The target is an AAA family ATPase from Fibrobacterota.

Target sequence: MSYLDYWKFKEKPFEEINDTHFFFESDDHREAFDRMRYVVNDRNMNMGLLTGEIGSGKTLTKSVLTGSLNRSQFEIIDFENSNYEFVDILYDILQRVTFRDSRIDLMNNEIMPQRGDKYALMQAFRKKMEILYYEEKRHLVLIFDEAQQMSDLVLDEVKNLTNVSSKIENFLTIFFVGQPELREKVRRLKQVDQRIFLRFHLNNLDYHNTVNYINHRIRIAGCVDKPIFTTLGLELIFRSTDGIPREINRLCKLALNYGFAHELSEISKEDIQVIIDDIQENS

Starting minibinder sequence: MPDSSSLSSSNASVILRQLEGFFSFVRRASSSDDDDDDSELLIAIAENIDIEVGGEKFDPKDFLR

Predicted complex (target, then binder):
């Protein structure tokens, strides 16, 4: 008797991740990416924006986006906090850009400019980007997390880093990551907003999507015989979590454990309320 | 497809690689029987993102089916 039999799992498809960077499995996927490729022709579109509420999955999404990039081709610098002056950011970039061939570092033995010397820092930045691109064939990706904390001036100056590089070759991509107020902050900065090529916004799930998400998880776990949650239970889950995926997962896991412990055939609104009250008392 | 010799220097090409990789990863995660919380969260995130590329809106479901 297996654990799979206990939980009535009907499927355990392991799909190995093969070395296929081209993932078009169907005509629909190909058409969607071809359309995206069609709009992706403006060289001035060199920044991305990832926004969402706390608990919406920004960190996971950022990790997947960066993890999909081949490190042999990309240098990734992630600023987990972005509440700094531009010259400090630029200084830190220069310290963190490293070359795979350590002989390039030695041959280009650069004395780090003084932290406050913006002009010298910018010249060093240009030189490092040229080496990274031409000698190592690599692209720089800068990620600024909590970017709603950056001043308007710093946002504009960071955007201007893309101008310091060669205008013939695009070899710098910038991502701003943050809470929803960052979307509005960027939209008010026309010069920055015009450079935002990719906008990911992680919405809280609405009621319909919350129910579908919950039912999908239950189906993947193999329980397709009967509803586990009553309609009123699902409504309460949605209202108490505000459709935030992490909160939905937490509450549903607690509810499944509660239902198992109490031998419930289904989990009612009243059962969910007990769990919500317990969470609130312990917060 | 050939690797580094076909790599464009365009930011657009880099962003497309990120998007292709992201959705490929999400699709593979959704076909796994791994019940890791992060996999299920990632699938929910991907189904409920607003995506705008070059001023054009895209439906994430077109990349996940």
């Amino acid at each position: 008797m297996s654990y799979l039999d206990y939980w009535k799992f009907k499927e355990k498809p392991f799909e190995e991740i093969n070395d296929t960077h081209f993932f078009f499995e169907s005509d629909d996927h190909r058409e969607a990416f071809d359309r995206m490729r069609y709009v992706v022709n403006d060289r001035n579109m060199n920044m991305g924006l990832l926004t969402g509420e706390i608990g919406s999955g920004k960190t996971l999404t950022k990790s997947v986006l960066t993890g999909s990039l081949n490190r042999s081709q990309f240098e990734i610098i992630d600023f987990e906090n972005s509440n700094y002056e531009f010259v400090d950011i630029l200084y830190d970039i220069l310290q963190r850009v490293t070359f795979r061939d350590s002989r390039i570092d030695l041959m280009n033995n650069e004395i780090m400019p003084q932290r406050g010397d913006k002009y010298a820092l910018m010249q060093a930045f240009r030189k490092k980007m040229e080496i990274l691109y031409y000698e190592e064939k690599r692209h720089l990706v800068l990620i600024f997390d909590e970017a709603q904390q950056m001043s308007d001036l710093v946002l504009d100056e960071v955007k201007n880093l893309t101008n310091v590089s060669s205008k013939i070759e695009n070899f710098l991509t910038i991502f701003f990551v943050g809470q929803p107020e960052l979307r509005e902050k960027v939209r008010r900065l026309k010069q920055v907003d015009q450079r935002i090529f990719l906008r990911f916004h992680l919405n809280n799930l609405d009621y319909h999507n919350t129910v579908n998400y919950i039912n999908h998880r239950i189906r993947i776990a193999g329980c397709v015989d009967k509803p586990i949650f009553t309609t009123l239970g699902l409504e309460l889950i949605f209202r108490s979590t505000d459709g935030i995926p992490r909160e939905i997962n937490r509450l549903c896991k607690l509810a499944l454990n509660y239902g198992f412990a109490h031998e419930l055939s289904e989990i009612s609104k009243e059962d969910i309320q007990v769990i919500i009250d317990d969470i609130q008392e312990n917060s | 497809m050939p690797d580094s010799s076909s790599l464009s220097s365009s930011n657009a090409s880099v962003i497309l690689r990120q998007l292709e990789g992201f959705f490929s990863f999400v699709r593979r995660a959704s076909s796994s029987d791994d019940d890791d919380d992060d996999s299920e969260l990632l699938i929910a995130i991907a189904e409920n993102i607003d995506i705008e590329v070059g001023g054009e809106k895209f439906d994430p479901k077109d990349f996940l089916r």

All structures and effects described here are computed predictions, and none has been tested by experiment.

Predicted binding strength for the P2F design seems level with that of its parent, the starting binder. Neither proline nor phenylalanine at this loop position keeps a lasting contact with the target, and the replacement is not retained.

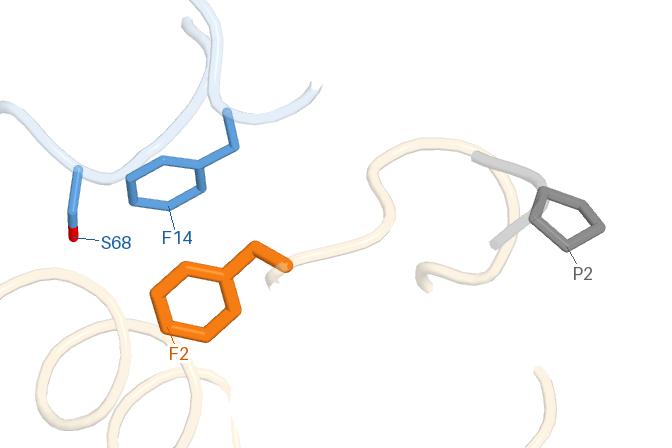
P2F with target Phe14 and Ser68, the old binder overlaid on the new pose, showing the old side chain in gray, the new one in orange and target residues in blue. Dashes in these pictures mark polar contacts in a single prediction; a bond that most other predictions lack is treated as absent in the text.

Following I15M+E56W, the target is predicted to be bound better than by the parent. In binder helix 2, Ile15 rests against target Phe197 and Leu198; Met15 keeps both and adds Asn46, Met47, Thr173 and Phe175. In a binder loop, Trp56 stays against target Val39 but gives up the salt bridge to Arg35. The longer, flexible methionine plausibly fills a largely nonpolar pocket more completely, although this design does not separate the two replacements. It becomes the parent.

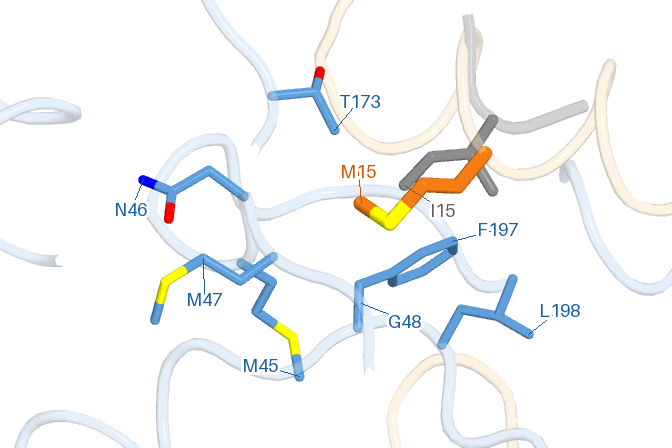
I15M among target Asn46, Met47, Thr173, Phe197 and Leu198.

For R17K+F22Y+D50W, the prediction is poorer binding. Binder position 17 only grazes the target with either side chain, and Tyr22 meets the same target residues as Phe22: Thr61, Val64, Leu65 and Phe200. On the binder strand, Trp50 keeps the backbone pairing with target His201 and lies against Arg199 and His201, but loses the hydrogen bond to Asn203. That loss, or a hydroxyl in mostly nonpolar surroundings, could be responsible. The parent is kept.

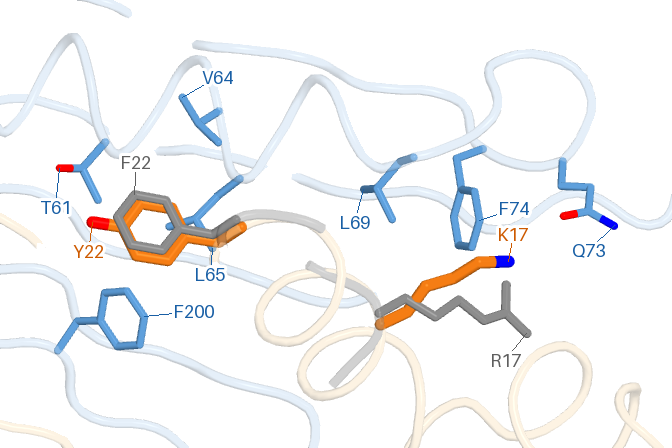
F22Y and R17K with target Thr61, Val64, Leu65, Leu69, Gln73, Phe74 and Phe200.

With I49A present, the binder's hold on the target is expected to tighten. This strand position keeps its contact with target Phe200 and loses Leu202. Elsewhere, binder Leu19 trades target Met36 for Leu198, and binder Asp62 gains a backbone hydrogen bond to target His29, while binder Asn48 loses one to target Asn203. A smaller side chain may let the binder settle differently, but these mixed changes offer no clear explanation. I49A is carried forward.

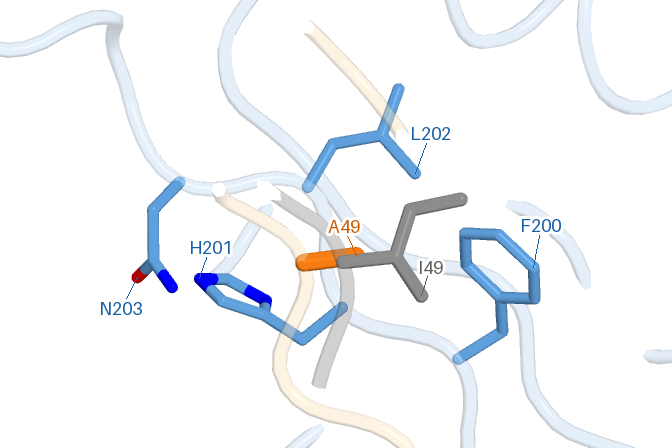
I49A beside target Phe200, His201, Leu202 and Asn203.

If A12M+L19F is introduced, modelled binding is severely compromised. In binder helix 2, Met12 contacts target Arg37 where Ala12 touches Phe197, and Phe19 adds target Met36 to the leucine's contacts. The binder shifts, and its Asn11 loses contact with target Asn46 and Asn170. Extra bulk at either position may keep the helix from seating properly. Both replacements are discarded.

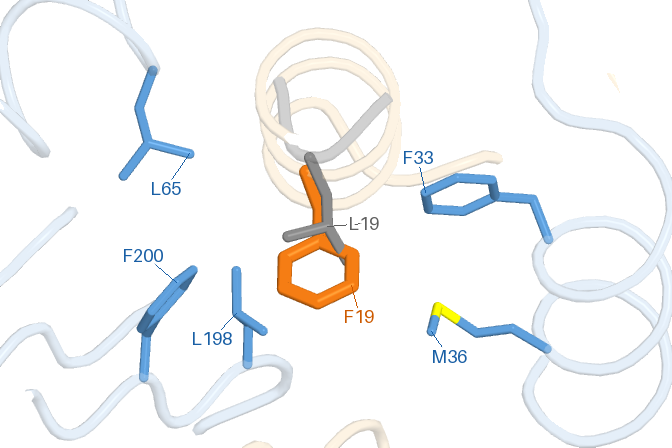
L19F among target Phe33, Met36, Leu65, Leu198 and Phe200.

Given F22M+D37Q, the binder is predicted to bind the target far worse. Met22 reaches the same target residues as Phe22, though without the broad, rigid ring. In binder helix 3, Gln37 forms a hydrogen bond to target Glu11 in place of the aspartate's contact with Arg217. The binder moves, and its Phe25 leaves target Val64. Losing either the ring or the negative charge beside an arginine could account for the decline, and the parent stands.

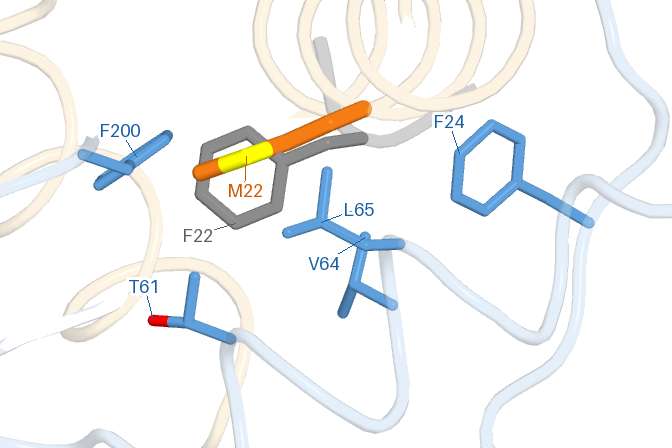
F22M with target Phe24, Thr61, Val64, Leu65 and Phe200.

Computed binding strength for the L19M+D38S design seems far lower than for the parent. Binder Met19 keeps target Leu198 and Phe200 but exchanges Phe33 for Met36, while binder Met15 loses target Leu198. In helix 3, Ser38 gives up the aspartate's contact with target Leu60 and bonds to the backbone of target Asp19. Both designs that replace Leu19 fare far worse, suggesting that its branched shape suits this site, although each carries a second replacement. The parent is unchanged.

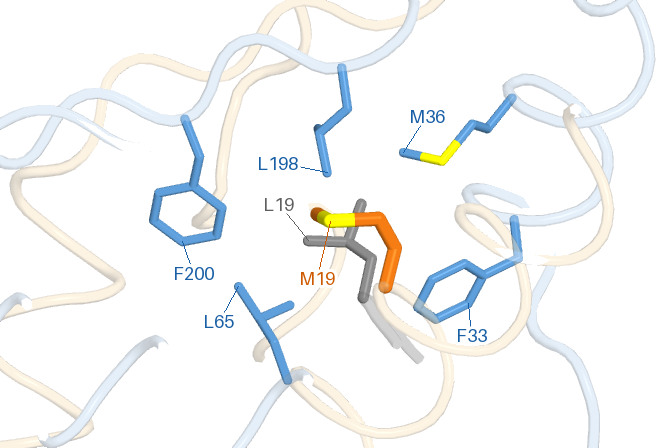
L19M among target Phe33, Met36, Leu65, Leu198 and Phe200.

Following P2F+N11P+Q18M, the target is expected to be bound better than by the parent. Early in binder helix 2, where proline is most easily tolerated, Pro11 gives up hydrogen bonds to target Asn170, Leu172 and Thr173 and nestles against Asn46, His139, Asn170 and Thr173. Binder Met18 loses a hydrogen bond to the backbone of target Leu65, stays against Leu65, Leu69 and Phe175, and adds Thr66. Phe2 again makes no lasting contact and is neutral alone, so the gain probably reflects nonpolar packing at position 11, 18 or both. All three replacements enter the parent.

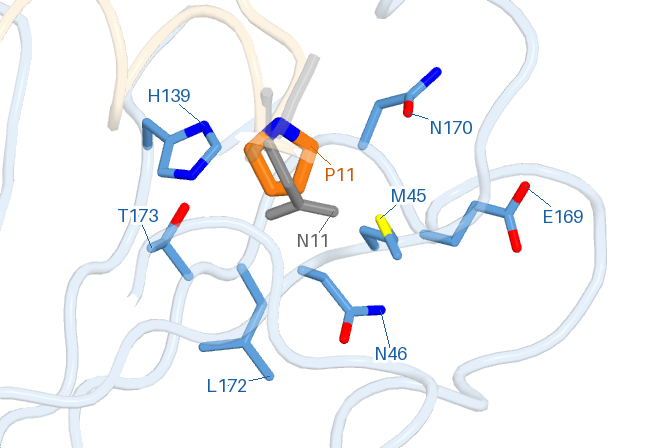
N11P with target Asn46, His139, Asn170, Leu172 and Thr173.

For R17K+E40Q, the prediction is essentially unaffected binding. In binder helix 2, position 17 moves from target Phe74 to Leu69 and keeps its positive charge. In helix 3, Gln40 retains target His216 but loses Tyr213. These contacts appear to be peripheral, and neither replacement is adopted.

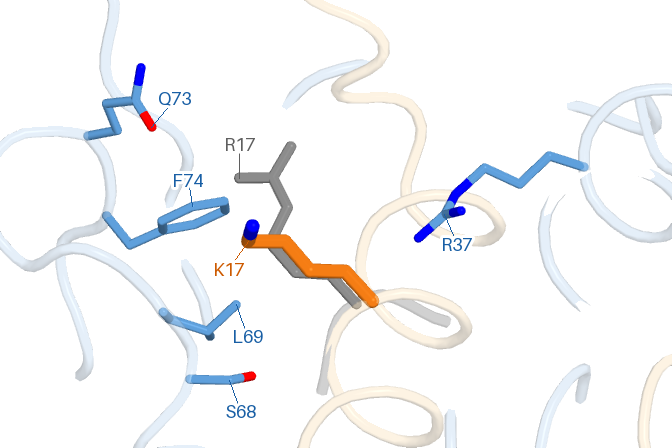
R17K with target Arg37, Ser68, Leu69, Gln73 and Phe74.

With R28K present, the binder's modelled hold on the target stays about the same. Arg28 in binder helix 2 has no persistent partner, and Lys28 only brushes target Lys12, so little changes at the interface. The parent is retained.

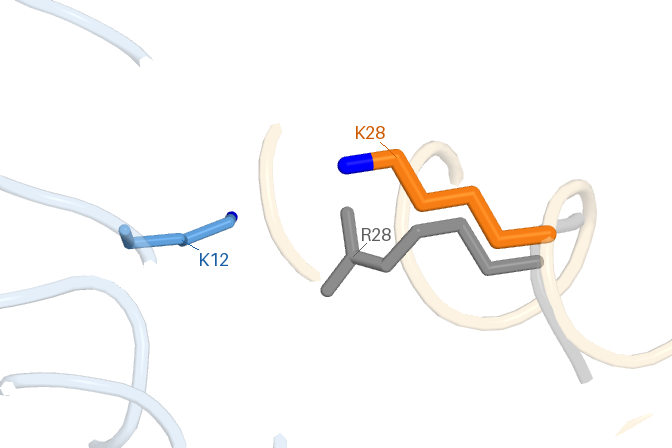
R28K near target Lys12.

If S5D+R17K+W56E is introduced, predicted binding is largely untouched. Position 5 in binder helix 1 makes no stable contact either way, Lys17 touches target Leu69 as well as Phe74, and Glu56, like Trp56, only skims the target near Val39. That glutamate can return without evident cost suggests that I15M supplies the earlier gain from I15M+E56W. The parent stays as it is.

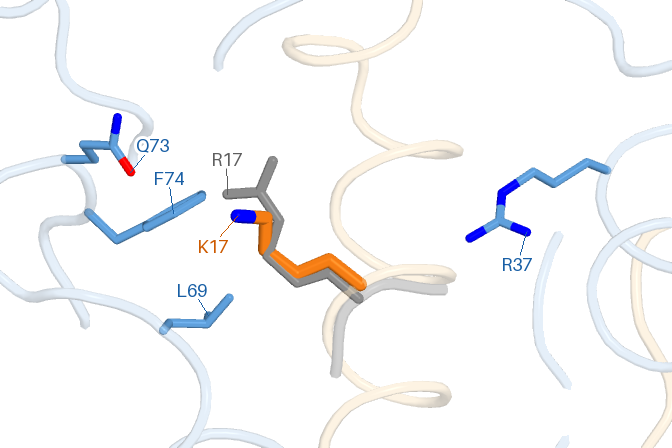
R17K with target Arg37, Leu69, Gln73 and Phe74.

Given E40Q alone, the binder is expected to bind the target much as before. Binder Gln40 again keeps target His216 and loses Tyr213, implying that neither the tyrosine contact nor the negative charge contributes much. The replacement is not kept.

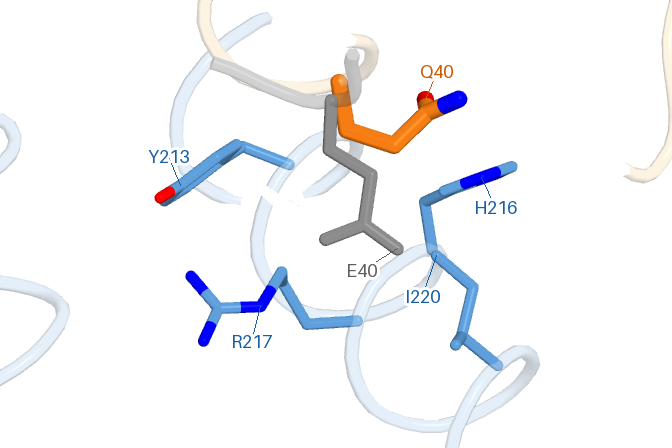
E40Q beside target Tyr213, His216, Arg217 and Ile220.

Predicted binding strength for the E20F+F58Y design seems level with that of the parent. In binder helix 2, Phe20 forfeits the salt bridge to target Arg37, keeps Phe33 and adds Ala32 and Met36, so new hydrophobic contact may offset the lost charge pair. Binder loop position 58 lies against target Met36 with either ring. Neither replacement is carried forward.

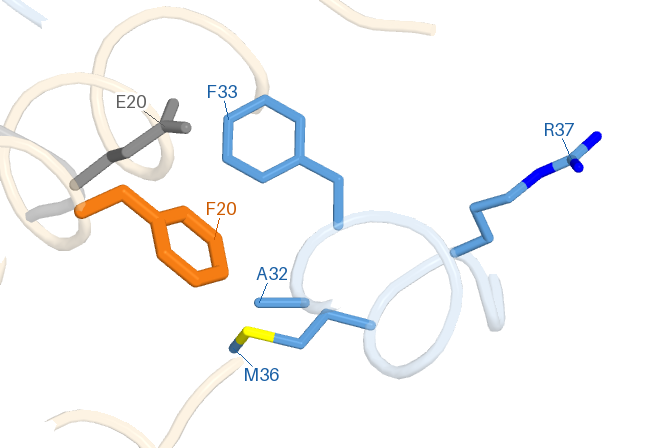
E20F with target Ala32, Phe33, Met36 and Arg37.

Following F58Y alone, the target is predicted to be bound about as well as by the parent. Binder Tyr58 keeps the contact with target Met36, and its hydroxyl gains no partner on the target. This suggests that E20F is also close to neutral. The parent remains in place.

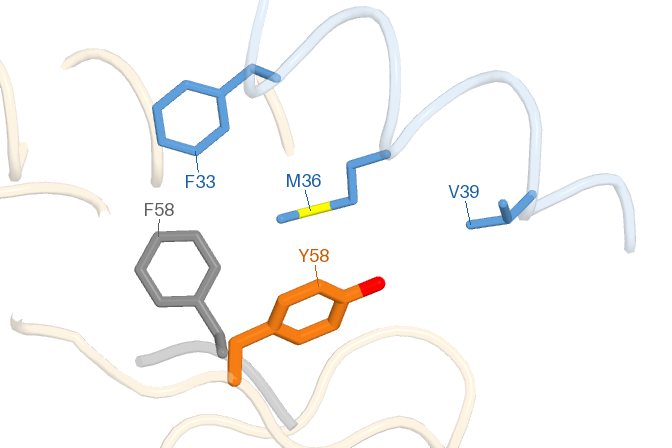
F58Y with target Phe33, Met36 and Val39.

The best design overall carries P2F+N11P+I15M+Q18M+I49A+E56W. It is predicted to bind far better than the starting binder, and its interface is modelled with confidence.

Final sequence: MFDSSSLSSSPASVMLRMLEGFFSFVRRASSSDDDDDDSELLIAIAENADIEVGGWKFDPKDFLR

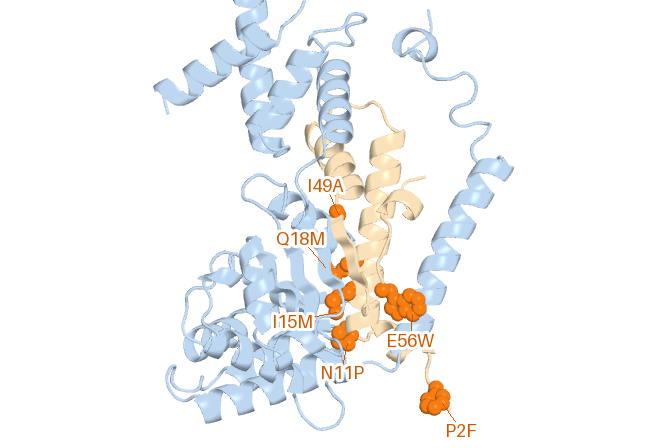
The whole final complex, with the target in pale blue, the binder in pale orange and side chains that differ from the start as orange spheres.

The predictions favor a binder whose helix 2 presents a closely fitted nonpolar face to this target. Methionine suits binder position 15, reaching target Met47, Phe175, Phe197 and Leu198. Binder Pro11 and Met18, tested together, are favored over polar amides despite the hydrogen bonds lost. The same face appears best served by a small Ala12 against target Phe197, a branched Leu19 against target Phe33, Leu198 and Phe200, and an aromatic Phe22 against target Val64, Leu65 and Phe200. Along the binder strand and the adjoining loop, positions 50, 52 and 54 pair with the backbone of target His201, Arg199 and Phe197, and alanine is preferred to isoleucine at binder position 49.

Binder positions 2, 5, 17, 20, 28, 40, 56 and 58 tolerate the replacements tried, without clear benefit. The predictions argue against enlarging binder Ala12, exchanging Leu19 or Phe22 even for similar side chains, and replacing Asp37, Asp38 or Asp50, although each of these cautions rests on designs with more than one replacement.